# Mutating an antibody Fv against the bacterial protease Prp

A helix glutamate, touched by both CDR-H1 and CDR-H3 of the starting antibody Fv, was the most distinctive residue of the site on the bacterial ribosomal processing cysteine protease Prp. All structures were modelled, and every binding effect is a prediction, not a measurement.

Target sequence: MTRVVYKKNHGHYFECTGHSNYDQNGKDLVCAAVSTLCCTLANSLMEKGIEPIAYEDGAVVIRTSEEDLETSTIFHTVMIGFDCLAEQYGDYIEIF

Starting design: VH: QVQLVQSGAELKKPGSSVKVSCKASGYTPSVASINWVKQAPGQGLEWIGRIRVRLGTTHYNQDFKDKATLTVDKSTNTAYMELSSLRSEDTAVYYCARVHNNAFADWGQGTLVTVSS VL: DIQMTQSPSTLSASVGDRVTITCKASENIGRPLSWYQQKPGKAPKLLIYGASTLQTGVPSRFSGSGSGTDFTLTISSLQPDDFATYYCGQANILPATFGQGTKVEVK

Backbone model:
């Protein structure tokens, strides 16, 4: 089960941890999609000078006090991607 | 464990409008979107549209794009559907629903809208 | 738009009967087909998602099969609680669409 946490409170907090339980449906799709969204988020923020707390296999953790529109748009855009995954592959990913 | 609670029944005159609410409540992961479904008396189910909670963006069934307007209040986790220029054909039960695993997994209790001439 | 065609429209059955309802999509939708049960005055209840996966809390006498365009809901031994209207539906390709419904009633 991939777990995603996103909180907006005086900045942004993002956490993606865990792994999808394997079965024939969605194993490669969910893993690939999660990795791409996390990579997109982490690299977009690093280009703005926001360094992840963790960026490794099985864990991506990002916290920032930045509240500017560009930073917020990056988080919200990536979170729409996770929303789509949760609606299609809800047995493998949950968002908190 | 998503609970969707809708506003109560409405009795309306032709030409008026109505706004139905759907509040997501209980302990849950976040709700990504709210969908709306019409069921006329004795009839099947007809999808009206969907609103994404994060951005308030919508996708409408073409048949309802001039009838229904979907909005959301993120601070209260409440979605709204407004039906305009009501006619007798708009008499129906209206449901809100949430998609999980590409299916409508959670449904509101329904809101009966009656349009009486 | 993807049209969903159910058959039969009405089915008379007795407790204990094996009931089969079919659903045909107007074009290939893959596997994300769902089945719903609805009783008068109640919201639809999800039974099956992904063509064949049973929703939590749904009795094992319900099963689903199919992919592409042809799908089947089966009730292996009809119970009194199963007299209801059944809908197939897809929510993957917008607009979401439903079958016309199949009313399962007492013979």
């Amino acid at each position: 089960m991939t777990r995603v946490v996103y909180k907006k409170n005086h900045g942004h907090y993002f956490e993606c941890t865990g792994h999808s339980n394997y079965d024939q449906n969605g194993k490669d799709l969910v893993c690939a999609a999660v990795s791409t969204l996390c990579c997109t988020l982490a690299n977009s923020l690093m280009e703005k000078g926001i360094e992840p707390i963790a960026y490794e296999d099985g864990a991506v953790v990002i916290r920032t006090s930045e509240e500017d529109l560009e930073t917020s748009t990056i988080f919200h855009t990536v979170m729409i991607g996770f929303d789509c995954l949760a609606e299609q592959y809800g047995d493998y990913i949950e968002i908190f | 464990q998503v609970q969707l609670v809708q506003s109560g029944a409405e009795l309306k005159k032709p030409g008026s409008s109505v706004k139905v609410s759907c509040k997501a409540s209980g302990y849950t992961p976040s709700v990504a979107s709210i969908n709306w479904v019409k069921q006329a008396p004795g009839q099947g189910l007809e999808w009206i549209g969907r609103i994404r909670v994060r951005l308030g963006t919508t996708h409408y069934n073409q048949d309802f794009k001039d009838k229904a307007t979907l909005t959301v209040d993120k601070s209260t986790n409440t979605a709204y559907m407004e039906l305009s220029s009501l006619r007798s054909e708009d008499t129906a039960v209206y449901y809100c629903a949430r998609v999980h695993n590409n299916a409508f997994a959670d449904w509101g209790q329904g809101t009966l809208v009656t349009v009486s001439s | 738009d993807i049209q969903m065609t159910q058959s039969p429209s009405t089915l008379s059955a007795s407790v204990g009967d094996r009931v089969t309802i079919t659903c045909k999509a107007s074009e290939n939708i893959g596997r994300p087909l769902s089945w719903y049960q609805q009783k008068p005055g109640k919201a639809p209840k999800l039974l099956i998602y992904g063509a064949s996966t049973l929703q939590t809390g749904v009795p094992s006498r319900f099963s689903g099969s199919g992919s592409g365009t042809d799908f089947t809901l089966t009730i292996s031994s009809l119970q009194p609680d199963d007299f209801a209207t059944y809908y197939c539906g897809q929510a993957n390709i917008l607009p979401a669409t439903f079958g016309q419904g199949t009313k399962v009633e007492v013979k």

Numbering is sequential along each chain. Binder residues are marked heavy or light; the others are the target's.

Initially, heavy A32, S33, V99, N101 and N102 surrounded that glutamate, target E87. CDR-H2 met helix residues M79, I80 and D83, CDR-H1 followed the strand from E94 to F96, and CDR-H3 and light Y49 reached the loop carrying G90 and D91.

## 1. Heavy H100V + N101V

Heavy H100V + N101V was compared with the starting design, and its predicted binding was far worse. Heavy H100 had rested on G90, while heavy N101 had hydrogen-bonded to the D91 side chain and the backbones of E87, G90 and D91. The variant could not be placed reliably. Valine lacks asparagine's hydrogen-bonding amide, a plausible cause, though neither mutation was isolated.

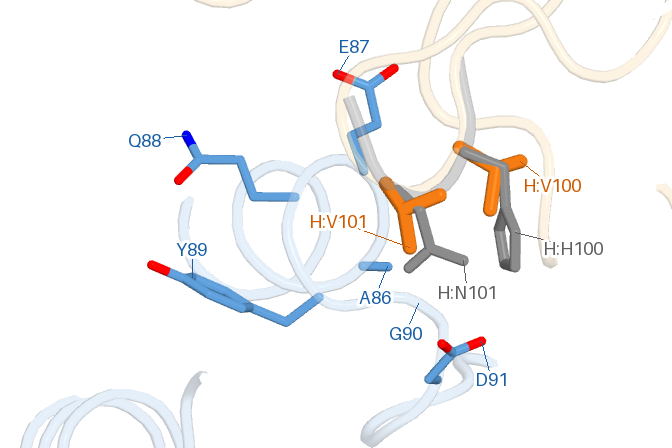
Heavy H100V + N101V is overlaid on the earlier pose near target E87, G90 and D91, with old side chains gray, new ones orange and target residues blue. In every panel, a dashed line is a polar contact in that particular model; the text follows the consensus of the predictions, so the two can differ.

## 2. Heavy L55Q + N101E

Following heavy L55Q + N101E, the modelled complex showed greatly impaired binding. Heavy L55 in CDR-H2 had made a hydrophobic contact with I80, for which glutamine is less suited. Glutamate at heavy 101 may also have been repelled by E87 and D91, but no dependable pose was available to check this.

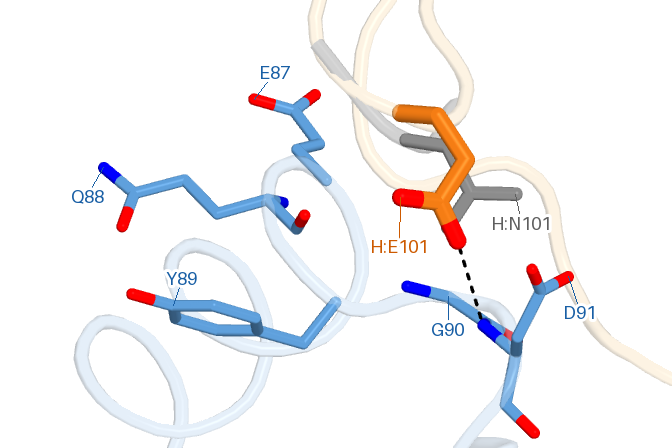
Heavy N101E is shown with target E87 through D91.

## 3. Heavy S30M + R54T

Given heavy S30M + R54T, the variant was expected to fall far short of the starting design in binding. Heavy S30 had paired backbone to backbone with I95, and heavy R54 had lain against M79 while forming a salt bridge with D83. The new contacts were uncertain, but threonine cannot form that bridge, which may have contributed.

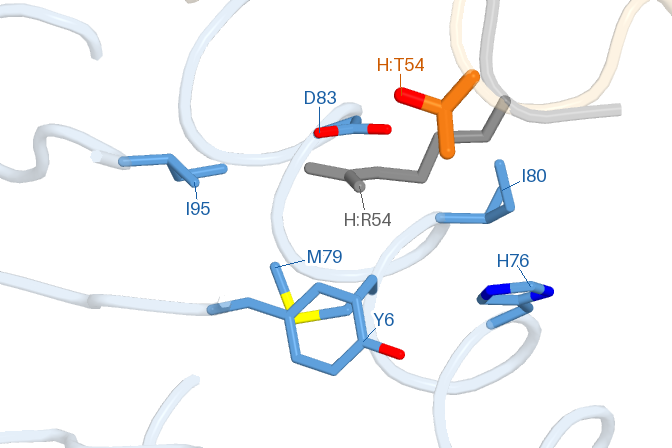
Heavy R54T is overlaid on the earlier pose near target M79 and D83.

## 4. Heavy R54L + H100S

The heavy R54L + H100S variant was predicted to bind much less tightly than the starting design. Its position on the target was unresolved. Leucine could suit M79 but offers no charge for D83, and serine has less surface than histidine to lay against G90. Either change could have mattered.

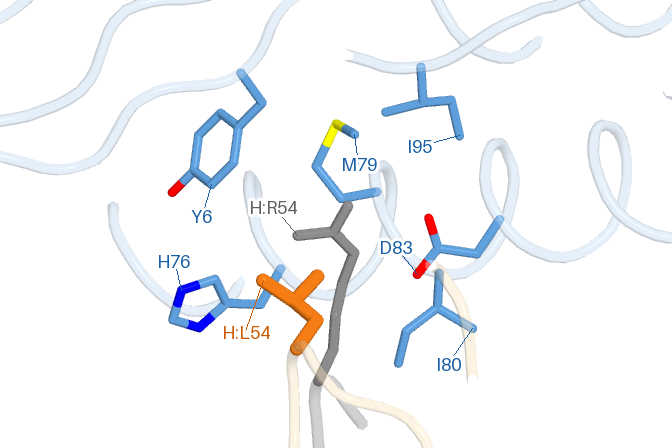
Heavy R54L is shown with target M79, I80 and D83.

## 5. Heavy H100L

Heavy H100L was assessed against the starting design, and its computed binding was better. Histidine had sat against G90, whereas leucine only grazed A86, E87 and G90, so the contacts did not explain the gain. This CDR-H3 mutation was carried forward.

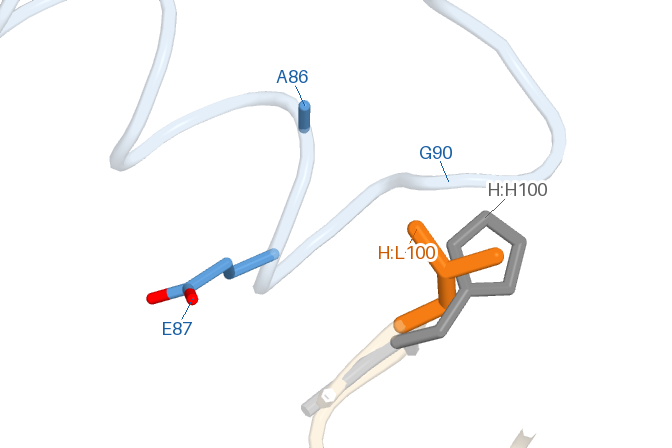
Heavy H100L is shown with target A86, E87 and G90.

## 6. Heavy V99R + light Y49N

After heavy V99R + light Y49N, predicted binding was severely impaired relative to the best design so far. Heavy V99 had touched E87, and the framework residue light Y49 had hydrogen-bonded to D91. No clear binding mode emerged. Arginine may have been too bulky despite its complementary charge, or asparagine too short to reach D91.

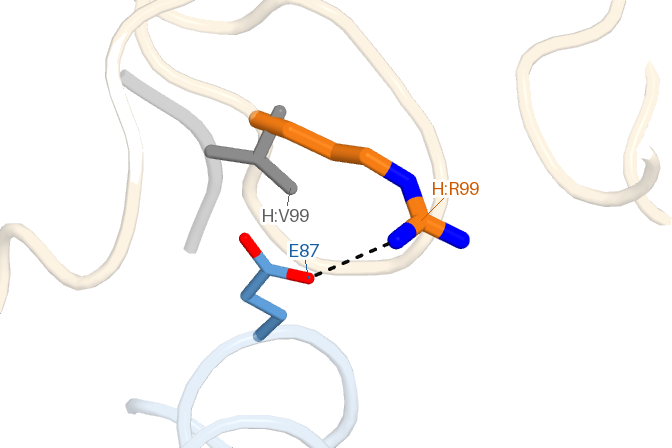
Heavy V99R is shown with target E87.

## 7. Heavy L55I + N101R

With heavy L55I + N101R, the variant was expected to bind far more weakly than the best design so far. The mutations altered the contact with I80 and removed the amide facing G90 and D91, leaving no trustworthy pose. Hydrophobic, acidic and basic replacements of heavy N101 had now all accompanied large losses. This suggested a need for asparagine's geometry, although each came with another mutation.

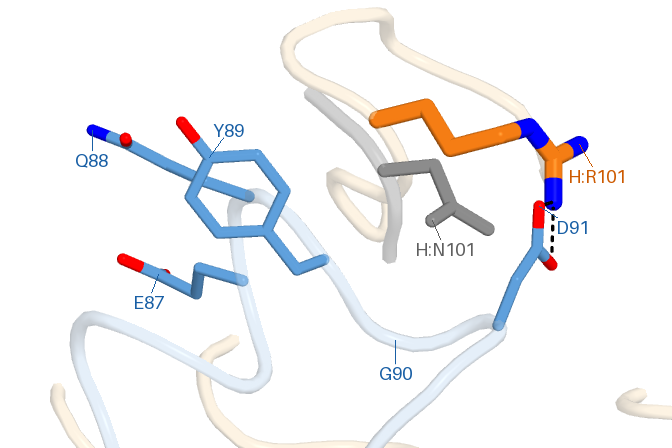
Heavy N101R is shown with target E87 through D91.

## 8. Heavy V99I

The heavy V99I variant was predicted to bind about as tightly as the best design so far. Isoleucine leaned on E87 as valine had, and heavy T28 gained contact with F96. The extra methyl group seemed tolerated without benefit, and valine was kept.

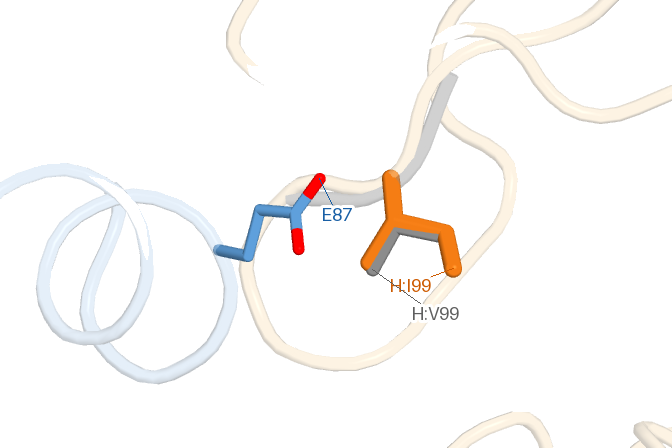
Heavy V99I is shown with target E87.

## 9. Heavy A32I + L55H

Heavy A32I + L55H was set against the best design so far, and its modelled binding was better. Heavy I32 kept alanine's contacts with D83 and E87 and added A86. Heavy H55 exchanged leucine's contact with I80 for packing and a hydrogen bond with H76. Elsewhere, heavy R52 gained a salt bridge with E87, and heavy L100 settled against G90.

Fuller coverage of the helix or the new polar contacts could have accounted for the gain. Both mutations were carried forward, their separate contributions unknown.

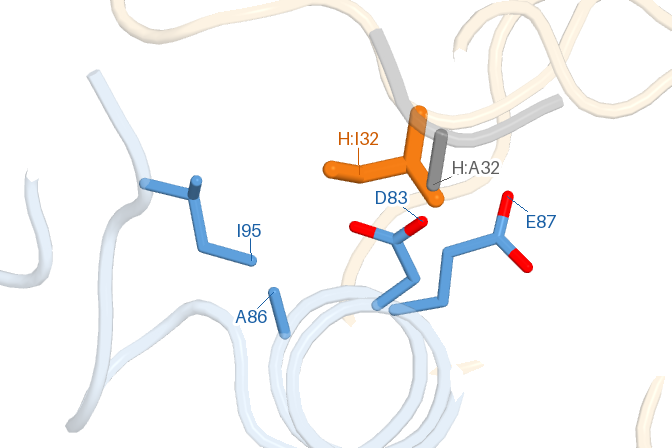
Heavy A32I is shown with target D83, A86, E87 and I95.

## 10. Heavy P29A + S33H

Following heavy P29A + S33H, the complex showed improved predicted binding. Heavy A29 preserved proline's contacts with E94 and F96, and heavy H33 hydrogen-bonded to E87 as serine had. Nearby, heavy Y27 came to lie against E94 and F96 and hydrogen-bonded to E94. Heavy I32 lost A86, heavy R52 lost its bridge to E87, and heavy R54 lost its packing against D83 while keeping the salt bridge.

Removing proline may have let CDR-H1 fit the strand more closely, but histidine could also have contributed. Both mutations were retained.

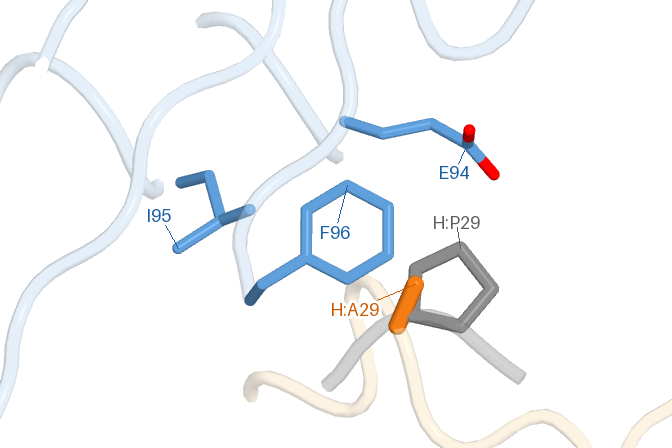
Heavy P29A is shown with target E94, I95 and F96.

## 11. Heavy Y27V

Given heavy Y27V, binding was expected to fall far below that of the best design so far. Tyrosine had covered E94 and F96 and hydrogen-bonded to E94; with valine, the complex had no well-defined arrangement. As this mutation stood alone, it implied that tyrosine's ring, hydroxyl or both were important at the strand.

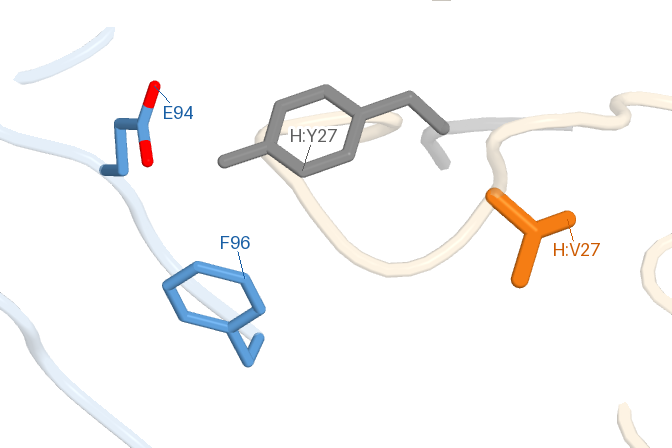
Heavy Y27V is shown with target E94 and F96.

## 12. Heavy S30N + light Y49F

The heavy S30N + light Y49F variant was predicted to bind less tightly than the best design so far. Heavy N30 kept serine's hydrogen bonds to I95, added one to the I93 backbone and touched E94. Light F49, lacking the hydroxyl that had bonded to D91, made no lasting contact. Heavy N101 also lost its bonds to D91 and its packing against G90. The losses at the loop may have outweighed the additions along the strand.

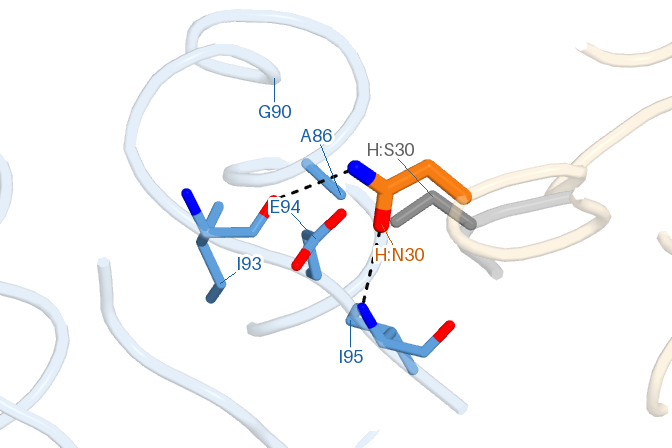
Heavy S30N is shown with target I93, E94 and I95.

## 13. Heavy S30A

Heavy S30A was compared with the best design so far, and its computed binding was worse. Alanine kept the backbone pairing with I95 and rested against it, but lost serine's side-chain hydrogen bond to that backbone. Heavy Y27 also let go of E94 and F96, so the serine hydroxyl may have helped position CDR-H1. New packing by heavy H33 and heavy L100 did not compensate.

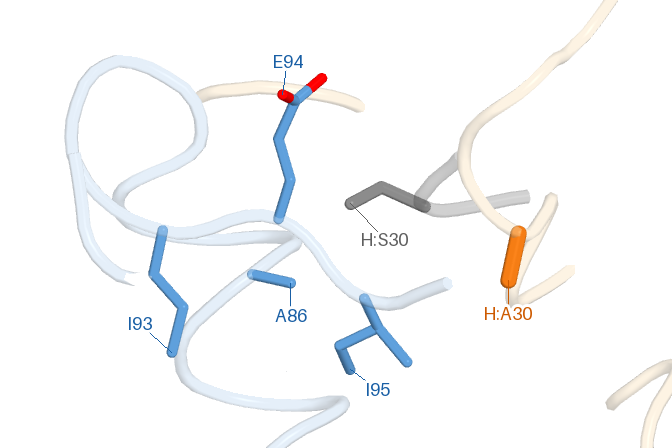
Heavy S30A is shown with target I93, E94 and I95.

## 14. Heavy I32E

After heavy I32E, the modelled complex showed sharply impaired binding. Isoleucine had nestled among D83, E87 and I95. The variant could not be positioned with certainty, but glutamate probably brought a negative charge between acidic residues while giving up hydrophobic contact.

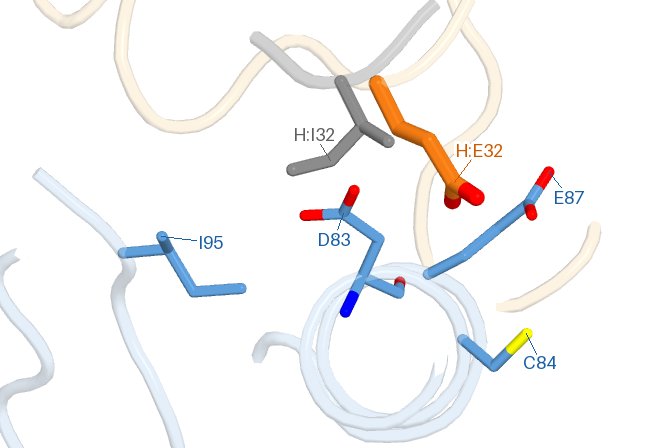
Heavy I32E is shown with target D83, E87 and I95.

## 15. Heavy Y27V + R52P

With heavy Y27V + R52P, the variant was expected to trail the best design so far in binding by a wide margin. Neither new residue held on to the target, so tyrosine's contacts with E94 and F96 and arginine's salt bridge with D83 disappeared. Heavy S30 and heavy I32 also lost I95, suggesting that CDR-H1 had peeled from the strand. Because heavy Y27V alone had been very damaging, proline's share remained unclear.

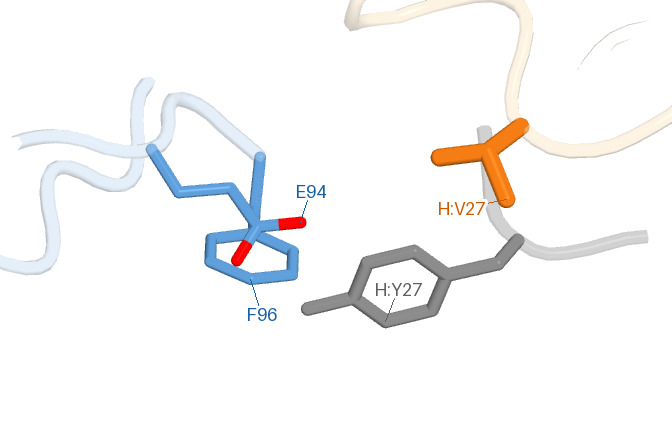
Heavy Y27V is shown beside target E94 and F96.

## 16. Heavy S30E

The heavy S30E variant was predicted to bind less tightly than the best design so far. Glutamate retained the backbone pairing and lay against I95 and F96. As with alanine, however, the side-chain bond to I95 vanished and heavy Y27 disengaged. Added packing apparently could not replace those interactions.

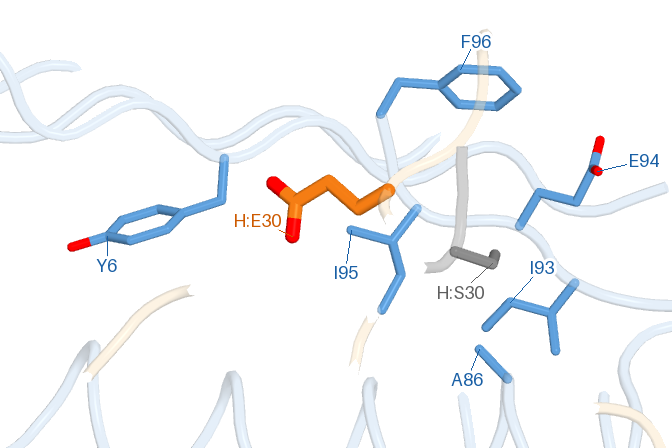
Heavy S30E is shown with target E94, I95 and F96.

## 17. Heavy R54Y + L100P

Heavy R54Y + L100P was assessed against the best design so far, and its predicted binding was far worse. Heavy R54 had touched Y6 and M79 and bridged to D83, while heavy L100 had only brushed the target. No reliable pose was obtained. Tyrosine removed the positive charge, as threonine and leucine had, and proline may also have distorted CDR-H3.

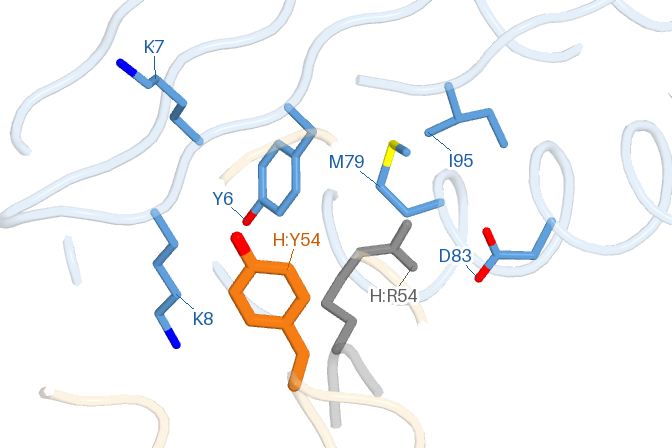
Heavy R54Y is shown with target Y6, M79 and D83.

## The final design and what the target wants

The best design overall came from round 10 and carried heavy P29A + A32I + S33H + L55H + H100L. It was predicted to bind far better than the starting design, with a confidently modelled interface.

Final design: VH: QVQLVQSGAELKKPGSSVKVSCKASGYTASVIHINWVKQAPGQGLEWIGRIRVRHGTTHYNQDFKDKATLTVDKSTNTAYMELSSLRSEDTAVYYCARVLNNAFADWGQGTLVTVSS VL: DIQMTQSPSTLSASVGDRVTITCKASENIGRPLSWYQQKPGKAPKLLIYGASTLQTGVPSRFSGSGSGTDFTLTISSLQPDDFATYYCGQANILPATFGQGTKVEVK

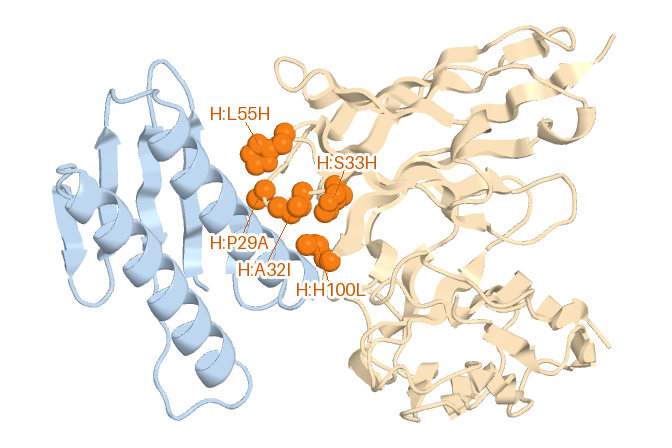
The final complex is shown with the target pale blue, the binder pale orange and side chains that differ from the start as orange spheres.

Along the target strand, the predictions favored tyrosine at heavy 27 against E94 and F96, and serine at heavy 30 bonded to the I95 backbone. Over the helix, they favored hydrophobic isoleucine at heavy 32 and valine or isoleucine at heavy 99 beside E87, with arginines at heavy 52 and 54 facing D83. Alanine at heavy 29 and hydrogen-bonding histidines at heavy 33 and 55 accompanied gains. At the G90 and D91 loop, the preferred arrangement combined leucine at heavy 100 with the amide of heavy N101 and the hydroxyl of light Y49.

The evidence was most direct at heavy 27, 30, 32, 99 and 100, which were mutated singly; the rest came from paired mutations. Overall, the predictions argued against placing acidic side chains beside this acidic site, removing the positive charges near D83, shrinking heavy Y27, or giving up the hydrogen bonds to D91 and I95.